Q: What surface of the target does this binder cover?

A: A mostly helical patch of a bacterial DUF86 domain-containing protein, where hydrophobic side chains lie among charged ones. The binder is a nanobody. All structures, and all verdicts on whether binding rises, falls or holds, are computed rather than measured.

Q: The target sequence is: MKSKGLIRRERIIEYLDNIERQLKDIRSIPISSKDFFLNRENSIQIKAIKYSLACAIQDITRISAHIASTLSLWKVRESEAEAILALAEEGIITKEFAEKIKGMPSFRNRIIHDYLPNEFDAEKLYESLQDLDDFKEFSRFVLDWISKMD

The starting nanobody, numbered sequentially rather than by an antibody scheme, is: EVQLVESGGGVVQPGGSLRLSCAASGFTLSSYYMYWYRQAAGIERELIASISRSGSPSYVDSVKGRFTISRDNSENTMYLQMNSLRAEDTGLYYCARAKPSSVFVGFDNSGSNDYWGQGTLVTVSS

Predicted starting complex, target first:
């Protein structure tokens, strides 16, 4: 409560808008199976998908870090996963949801390599594209929380 | 009831080989991402090998080319073939099952495993 006046609402909204733009870009690329990621002819599209996923995850971590540090729940030397978990401790997102998405920072770090995906990574990338609702759910939690600050 | 039981650990000389087994019961092994971890004394557990639902393997750099993860779906058992063993491979080896709930589980950097075996000890010494 006492530190909520320092929350940068407009910047948070800008990050949330960027999440939606990144998801739109991902959805514009039709992908029917994990084999898409193993085909060298799709290299540019694969890079675009990885970039958009990484950017959307980075926006989640930036929002989480800003809120958590501003409310003195987290320090920048702590992991990005701990910043996400701190939002649950404050009641901004549920504990169940935080546990579901806390792996996003590590996922981002894995997928930003220059190399084409191996079969394991291709499978995981394909699966991630089948469940983009987590990004929208995060945005809903944060917007609800911001609206209650008014 | 979900259970994971490791076996196959033992004492081996440097350069030797061992095959570890992880027998799964209470679930279909191929429906989950599965992992091998190891823990040396005084150190945190570390991921060493992964196998996806479709059977695709992944390894950390320190074991690539020496270790092979595989599974036999008819026996509901996962394996770790360890070749060219070194002293630093000494430790307790655990198999683990990933929670099915998150798209970001499967790279195993989220800490989202729901079941672990008891561990099997591997000692590499002369």
């Amino acid at each position: 409560m006492k530190s909520k006046g320092l929350i940068r609402r407009e910047r948070i909204i800008e990050y949330l808008d960027n999440i939606e733009r990144q998801l739109k870009d991902i959805r514009s690329i039709p992908i029917s199976s994990k084999d898409f990621f193993l085909n060298r002819e799709n290299s540019i599209q694969i890079k675009a998908i990885k970039y958009s996923l990484a950017c959307a995850i980075q926006d989640i971590t930036r929002i989480s870090a800003h809120i958590a540090s501003t409310l003195s729940l987290w320090k920048v030397r702590e992991s990005e996963a701990e910043a996400i978990l701190a939002l649950a401790e404050e009641g901004i997102i549920t504990k169940e949801f935080a546990e579901k998405i806390k792996g996003m920072p590590s996922f981002r770090n894995r997928i930003i390599h220059d190399y084409l995906p191996n079969e394991f990574d291709a499978e995981k990338l394909y699966e991630s594209l089948q469940d983009l609702d987590d990004f929208k759910e995060f945005s809903r939690f944060v917007l609800d929380w911001i609206s209650k600050m008014d | 009831e979900v259970q994971l039981v490791e076996s196959g650990g033992g004492v081996v000389q440097p350069g030797g080989s061992l095959r570890l087994s992880c027998a799964a019961s209470g679930f279909t092994l191929s429906s989950y991402y599965m992992y091998w971890y190891r823990q040396a004394a005084g150190i945190e557990r570390e991921l060493i090998a992964s196998i996806s639902r479709s059977g695709s393997p992944s390894y950390v750099d320190s074991v690539k080319g020496r270790f092979t993860i595989s599974r036999d779906n008819s026996e509901n058992t996962m394996y770790l073939q360890m070749n060219s063993l070194r002293a630093e491979d000494t430790g307790l080896y655990y198999c683990a099952r990933a929670k099915p709930s998150s798209v970001f589980v499967g790279f195993d950097n989220s800490g989202s495993n729901d079941y672990w075996g008891q561990g099997t000890l591997v000692t590499v010494s002369s």

What do the binder changes S54M, S58I and F104Y do?

A: They are predicted to be severely damaging. Originally, Ser54 in CDR2 hydrogen-bonds to target Lys34 and Glu123, Ser58 touches target Phe120, and Phe104 in CDR3 nestles against target Met104, Phe107 and Phe135. The mutant has no reliable pose, so the cause is unclear.

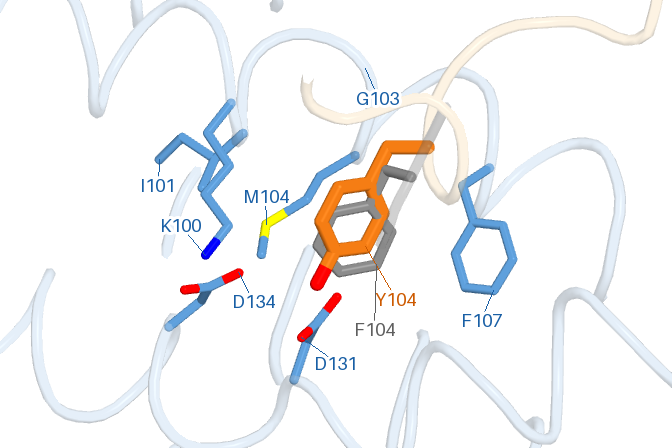
F104Y near target Met104, Phe107 and Asp134, with the old side chain gray, the new one orange and target residues blue. Only one of the repeated predictions is pictured each time, with dashes for its possible hydrogen bonds; only those that persist from model to model count as bonds in the text.

Q: What about Y33I, S58G and F107Y?

A: This mutant is computed to be highly unfavorable. Tyr33 in CDR1 had hydrogen-bonded to target Glu127 and, like binder Phe107, rested against target Phe120 and Lys124. The new contacts cannot be modelled with confidence.

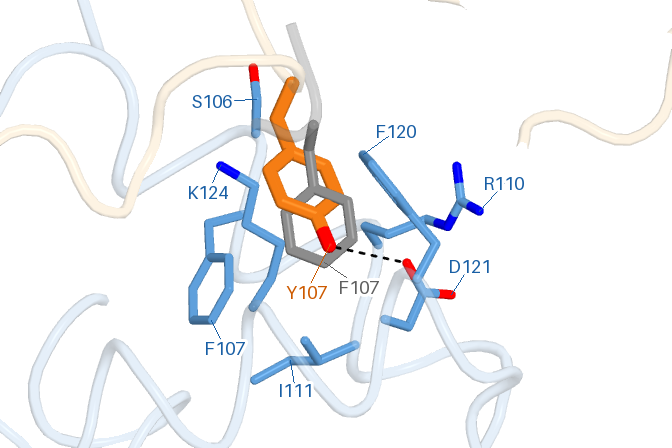
F107Y beside target Arg110, Phe120 and Asp121.

Q: And Y33N, S58L and G111E?

A: Heavy damage is predicted, with no dependable pose. Binder Gly111 only grazed target Lys102, so losing the well-connected Tyr33 ring is a plausible cause, though not an isolated one.

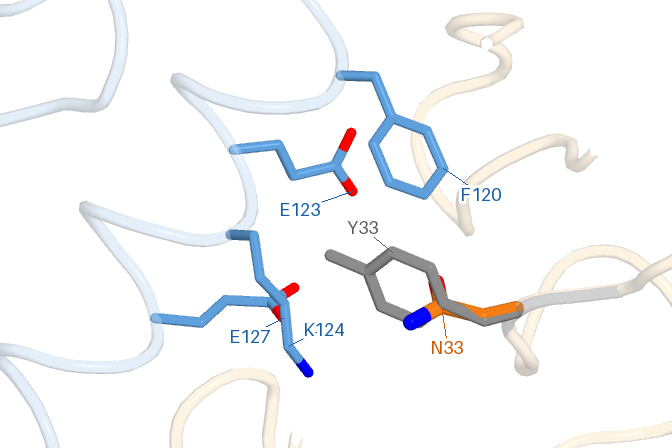
Y33N laid onto the earlier pose, near target Phe120, Lys124 and Glu127.

Q: How do S50F, S52D, S58F and F104I fare?

A: They are computed to be very unfavorable. All three serines touched target Phe120, and Ser52 hydrogen-bonded to target Glu123. Crowding and charge repulsion are possible, but no trustworthy structure shows them.

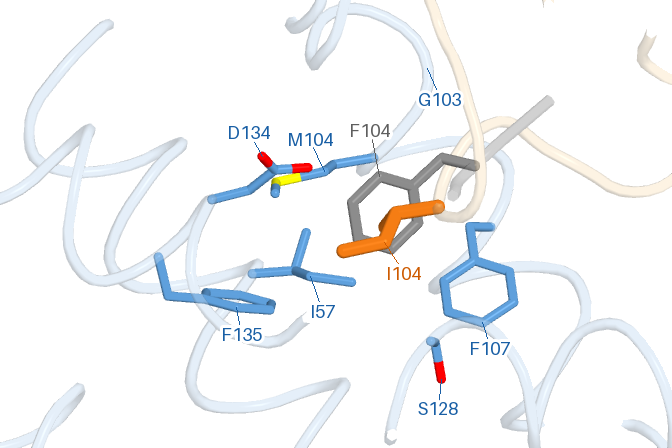
F104I among target Met104, Phe107 and Phe135.

Q: What happens with S50I, V103P and G106P?

A: The set is predicted to be advantageous and becomes the current lead. Ile50 meets target Phe120 with a more hydrophobic side chain. Pro103 keeps the backbone hydrogen bond to target Lys124 and lies against target Glu127 and Ser128, while Pro106 makes no lasting contact. Better packing or a stiffer CDR3 may outweigh some contacts lost by binder Phe104 and Phe107.

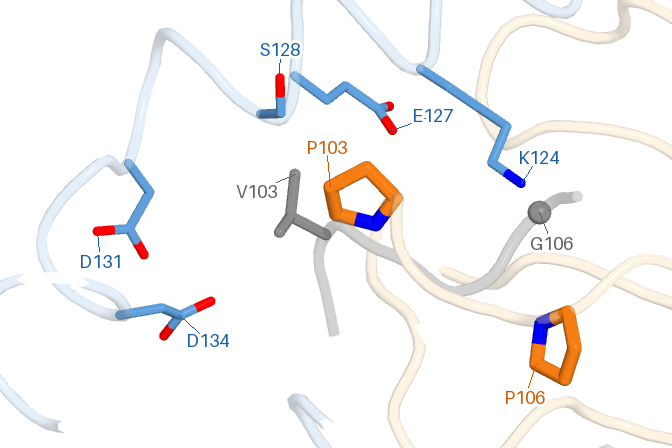
V103P and G106P with target Lys124, Glu127 and Ser128.

Q: From there, what of I50S, S58A, F104Y and S112G?

A: They are computed to be unfavorable, and the binder shifts. Tyr104 gains a hydrogen bond to target Asp134, but those from Ser58 to target Arg110 and from Ser112 to target Glu99 and Lys102 disappear.

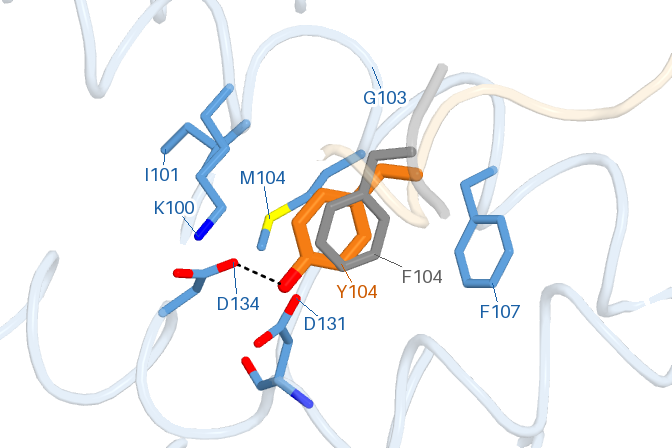
F104Y near target Ile101, Met104 and Asp134.

Q: And Y33I alone?

A: On this lead it is predicted to be severely damaging. Isoleucine still touches target Glu127 but loses the hydrogen bond to it and the packing against target Phe120 and Lys124. The binder also moves, pulling its Ser52 from target Phe120 and Glu123, which probably adds to the cost.

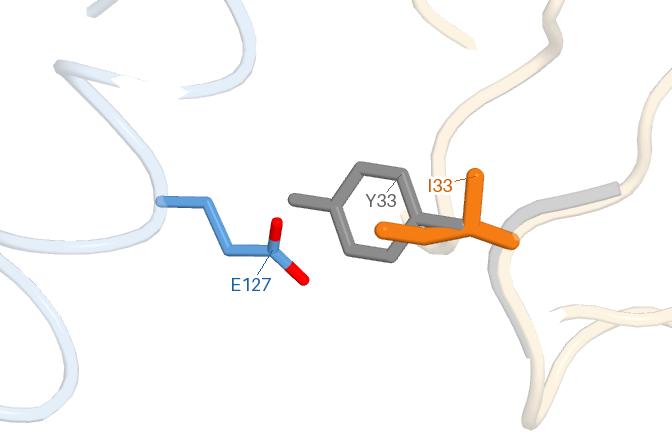
Y33I by target Glu127, with the old binder laid onto the new pose.

Q: What do L29I, F104Y and F107Y do?

A: The computed effect is unfavorable. Binder position 29 has no stable contact before or after, Tyr104 loses touch with target Ser128, and Tyr107 finds no steady partner. Binder Ser52 also gives up its bond to target Glu123.

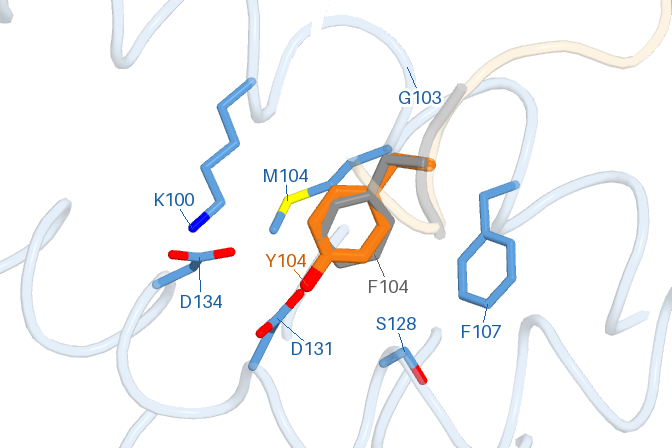
F104Y alongside target Gly103, Met104 and Phe107.

Q: How about Y33F, S52T, P103G and S112T?

A: These are predicted to be very damaging. In a shifted pose, Phe33 lacks the hydroxyl that bonded to target Glu127, which Thr52 now engages. Gly103 gives up proline's packing and the backbone bond to target Lys124, bonding to target Asp131 instead, and Thr112 loses target Glu99 and Lys102.

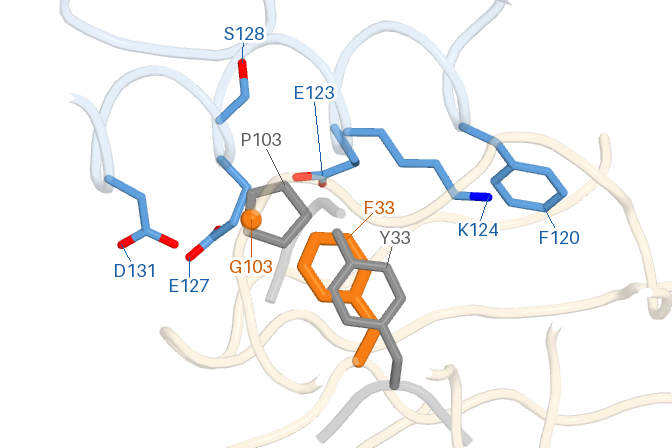
P103G and Y33F with target Lys124, Glu127 and Asp131.

Q: And S52G, F104Y and F107Y?

A: They are predicted to be tolerated, scarcely differing from the current lead, which stays. Tyr104 packs much as phenylalanine did. Binder Phe107 only brushed target Arg110, whereas Tyr107 hydrogen-bonds to target Arg110 and Asp121. That may offset losses such as the bonds from Ser52 to target Glu123 and from Pro103 to target Lys124.

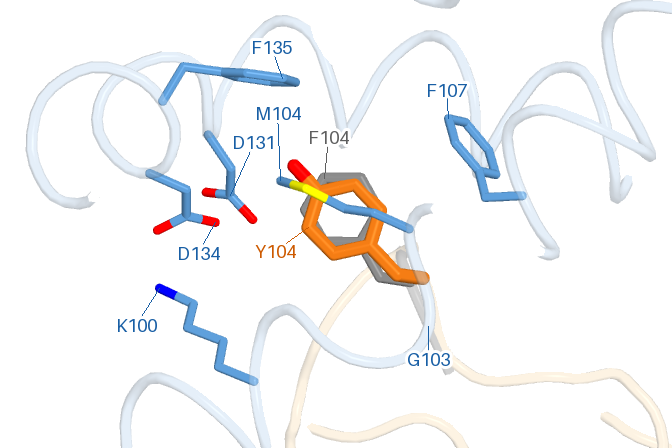
F104Y amid target Gly103, Met104 and Phe107.

Q: What comes of S52L, P100N, F104I and D108G?

A: The mutant is computed to be strongly unfavorable and cannot be placed reliably. It replaces Ser52's hydroxyl, Phe104's ring and Pro100, which leaned on target Glu99 and Lys100. Asp108 hardly reached the target. No single change can be blamed.

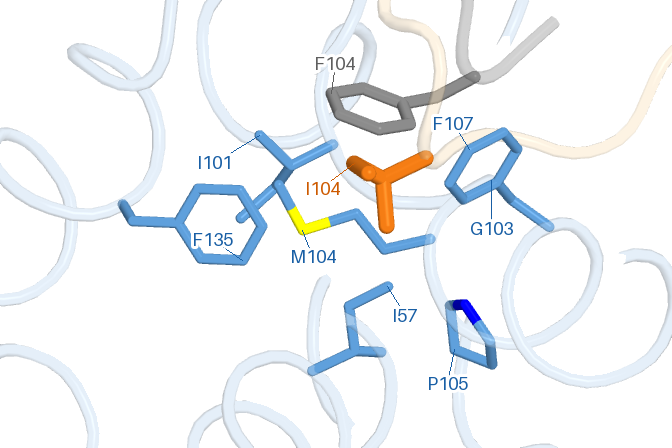
F104I laid onto the earlier pose, near target Met104, Phe107 and Phe135.

Q: What about S52G, P100V, F104Y and F107Y?

A: This combination is computed to be favorable, and all four enter the current lead. Tyr107 again bonds to target Arg110 and Asp121, while Tyr104 retains target Ser128 and Pro103 keeps its bond to target Lys124. Only P100V separates it from the tolerated mutant, so valine makes the difference here. Val100 touches just target Glu99, so it may work by letting CDR3 settle differently.

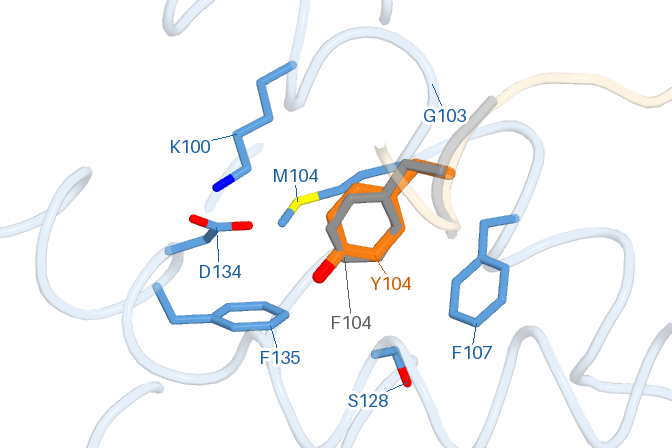
F104Y next to target Met104, Phe107 and Ser128.

Q: How do R53E, V100I and V105L turn out?

A: They are predicted to be highly damaging. Arg53 in CDR2 formed a salt bridge with target Glu127, and Glu53 puts a negative charge there instead, probably repelling it. Ile100 also loses target Glu99, and Leu105 trades the backbone bond to target Lys124 for contact with target Lys102.

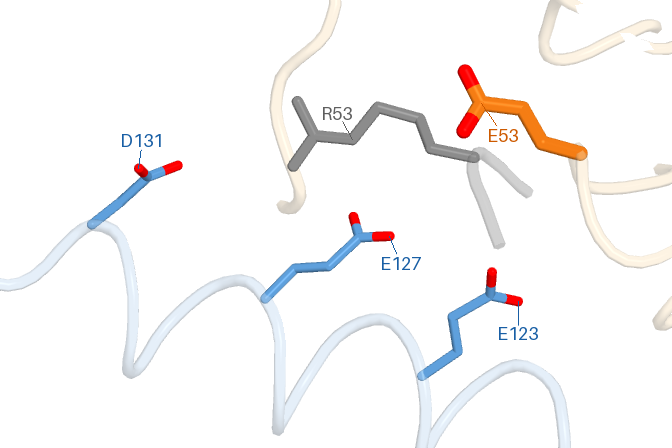
R53E with target Glu123, Glu127 and Asp131.

Q: And R53N, S56M, S58N and V105P?

A: A strongly unfavorable result is computed. Asn53 loses the salt bridge, Met56 loses serine's hydrogen bonds to target Lys34 and Glu123, and Pro105 touches target Lys124 without the backbone bond. A new bond from Asn58 to target Asn118 apparently cannot compensate.

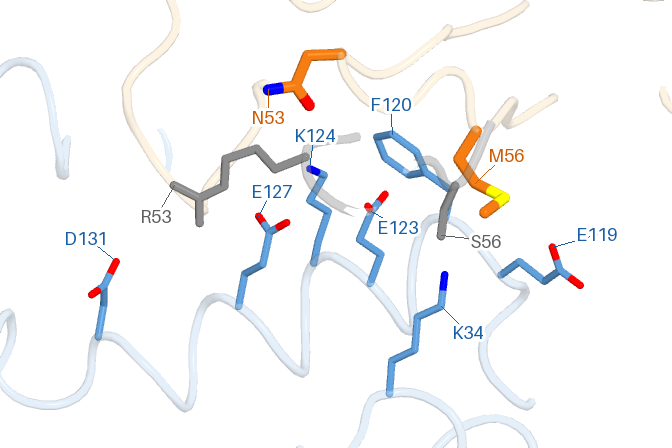
S56M and R53N near target Lys34, Glu123 and Glu127.

Q: What do S54R, S56D and Y107F do?

A: They are predicted to be damaging. Arg54 exchanges serine's hydrogen bonds for a salt bridge to target Glu127, but Asp56 sits close to target Glu123 and Glu127, where repulsion is likely. Without the hydroxyl, binder Phe107 loses the bonds to target Arg110 and Asp121.

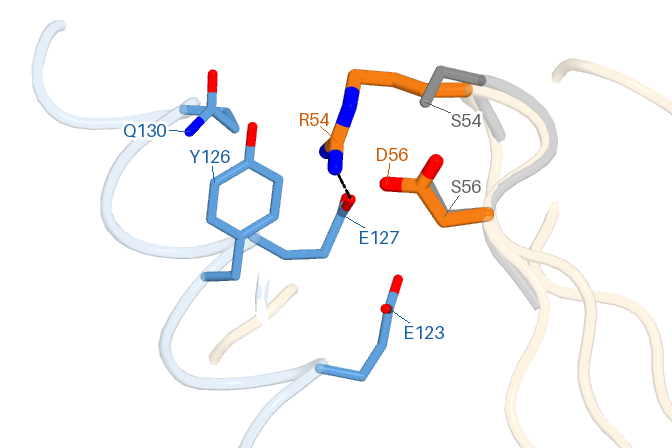
S56D and S54R by target Glu123, Tyr126 and Glu127, with the old binder laid onto the new pose.

Q: How about Y33E, G52Q, S102D and P103N?

A: Severe damage is predicted, and no credible pose emerges. Tyr33 and Pro103 had contacted target Glu127, and Ser102 had bonded to the backbone of target Lys100. Added acids may suit this already acidic region poorly.

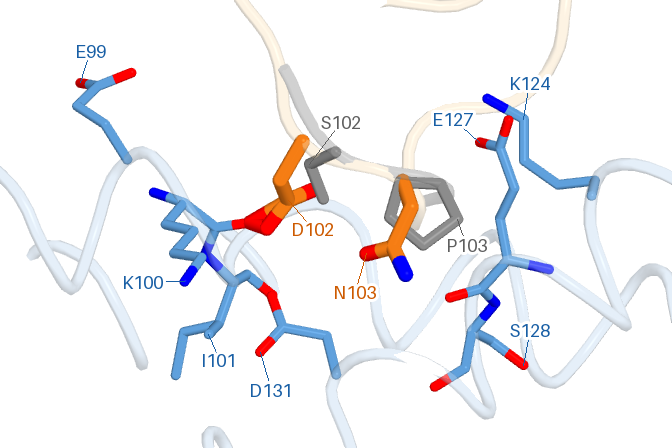
P103N and S102D near target Lys100, Lys124 and Glu127.

Q: What does Y33I do on the current lead?

A: Here it is predicted to be advantageous, and it is kept. Ile33 again touches only target Glu127, giving up tyrosine's hydrogen bond and ring packing, but binder Tyr35 now bonds to target Lys124 and framework Leu47 meets target Phe120. The backbone bond from Arg53 moves from target Glu123 to Glu127. The earlier background lacked S52G, P100V, F104Y and F107Y, which may together allow this rearrangement.

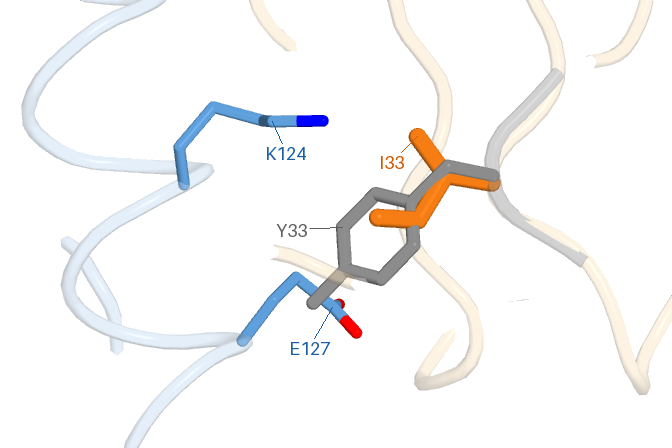
Y33I near target Lys124 and Glu127, with the old binder laid onto the new pose.

Q: Which design is best overall?

A: That mutant, which is computed to be far more favorable than the start and has a confidently modelled interface. It carries Y33I, S50I, S52G, P100V, V103P, F104Y, G106P and F107Y.

Its sequence is: EVQLVESGGGVVQPGGSLRLSCAASGFTLSSYIMYWYRQAAGIERELIAIIGRSGSPSYVDSVKGRFTISRDNSENTMYLQMNSLRAEDTGLYYCARAKVSSPYVPYDNSGSNDYWGQGTLVTVSS

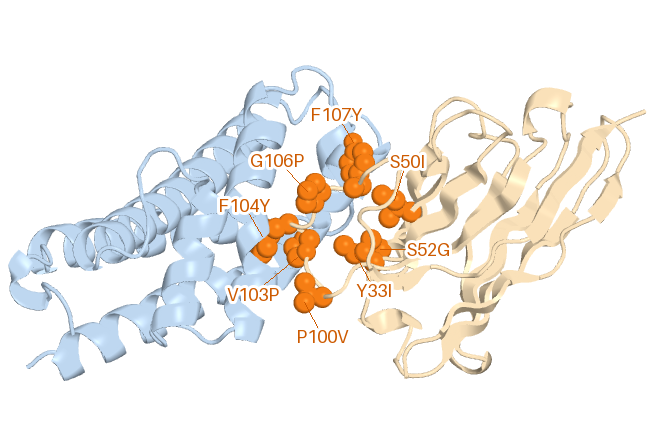
The whole final complex, with the target pale blue, the binder pale orange and side chains differing from the start as orange spheres.

Q: What does this target want from a binder?

A: The predictions favor hydrophobic side chains around target Phe120, supplied by Leu47, Ile50 and Val60. In CDR3 they favor an aromatic ring at 104 against target Met104 and Phe107, a tyrosine at 107 reaching target Arg110 and Asp121, valine at 100, and backbone bonds from Pro103 and Val105 to target Lys124. In CDR2 they favor Arg53 facing target Glu127 and Asp131, with small hydrogen-bonding serines at 56 and 58 beside target Glu123.

Mutants with acids at binder positions 53 or 56, or bulk at 52, fare poorly, though always alongside other changes. Context matters too: the two CDR3 tyrosines and Ile33 are favored only in designs that also carry Gly52 and Val100.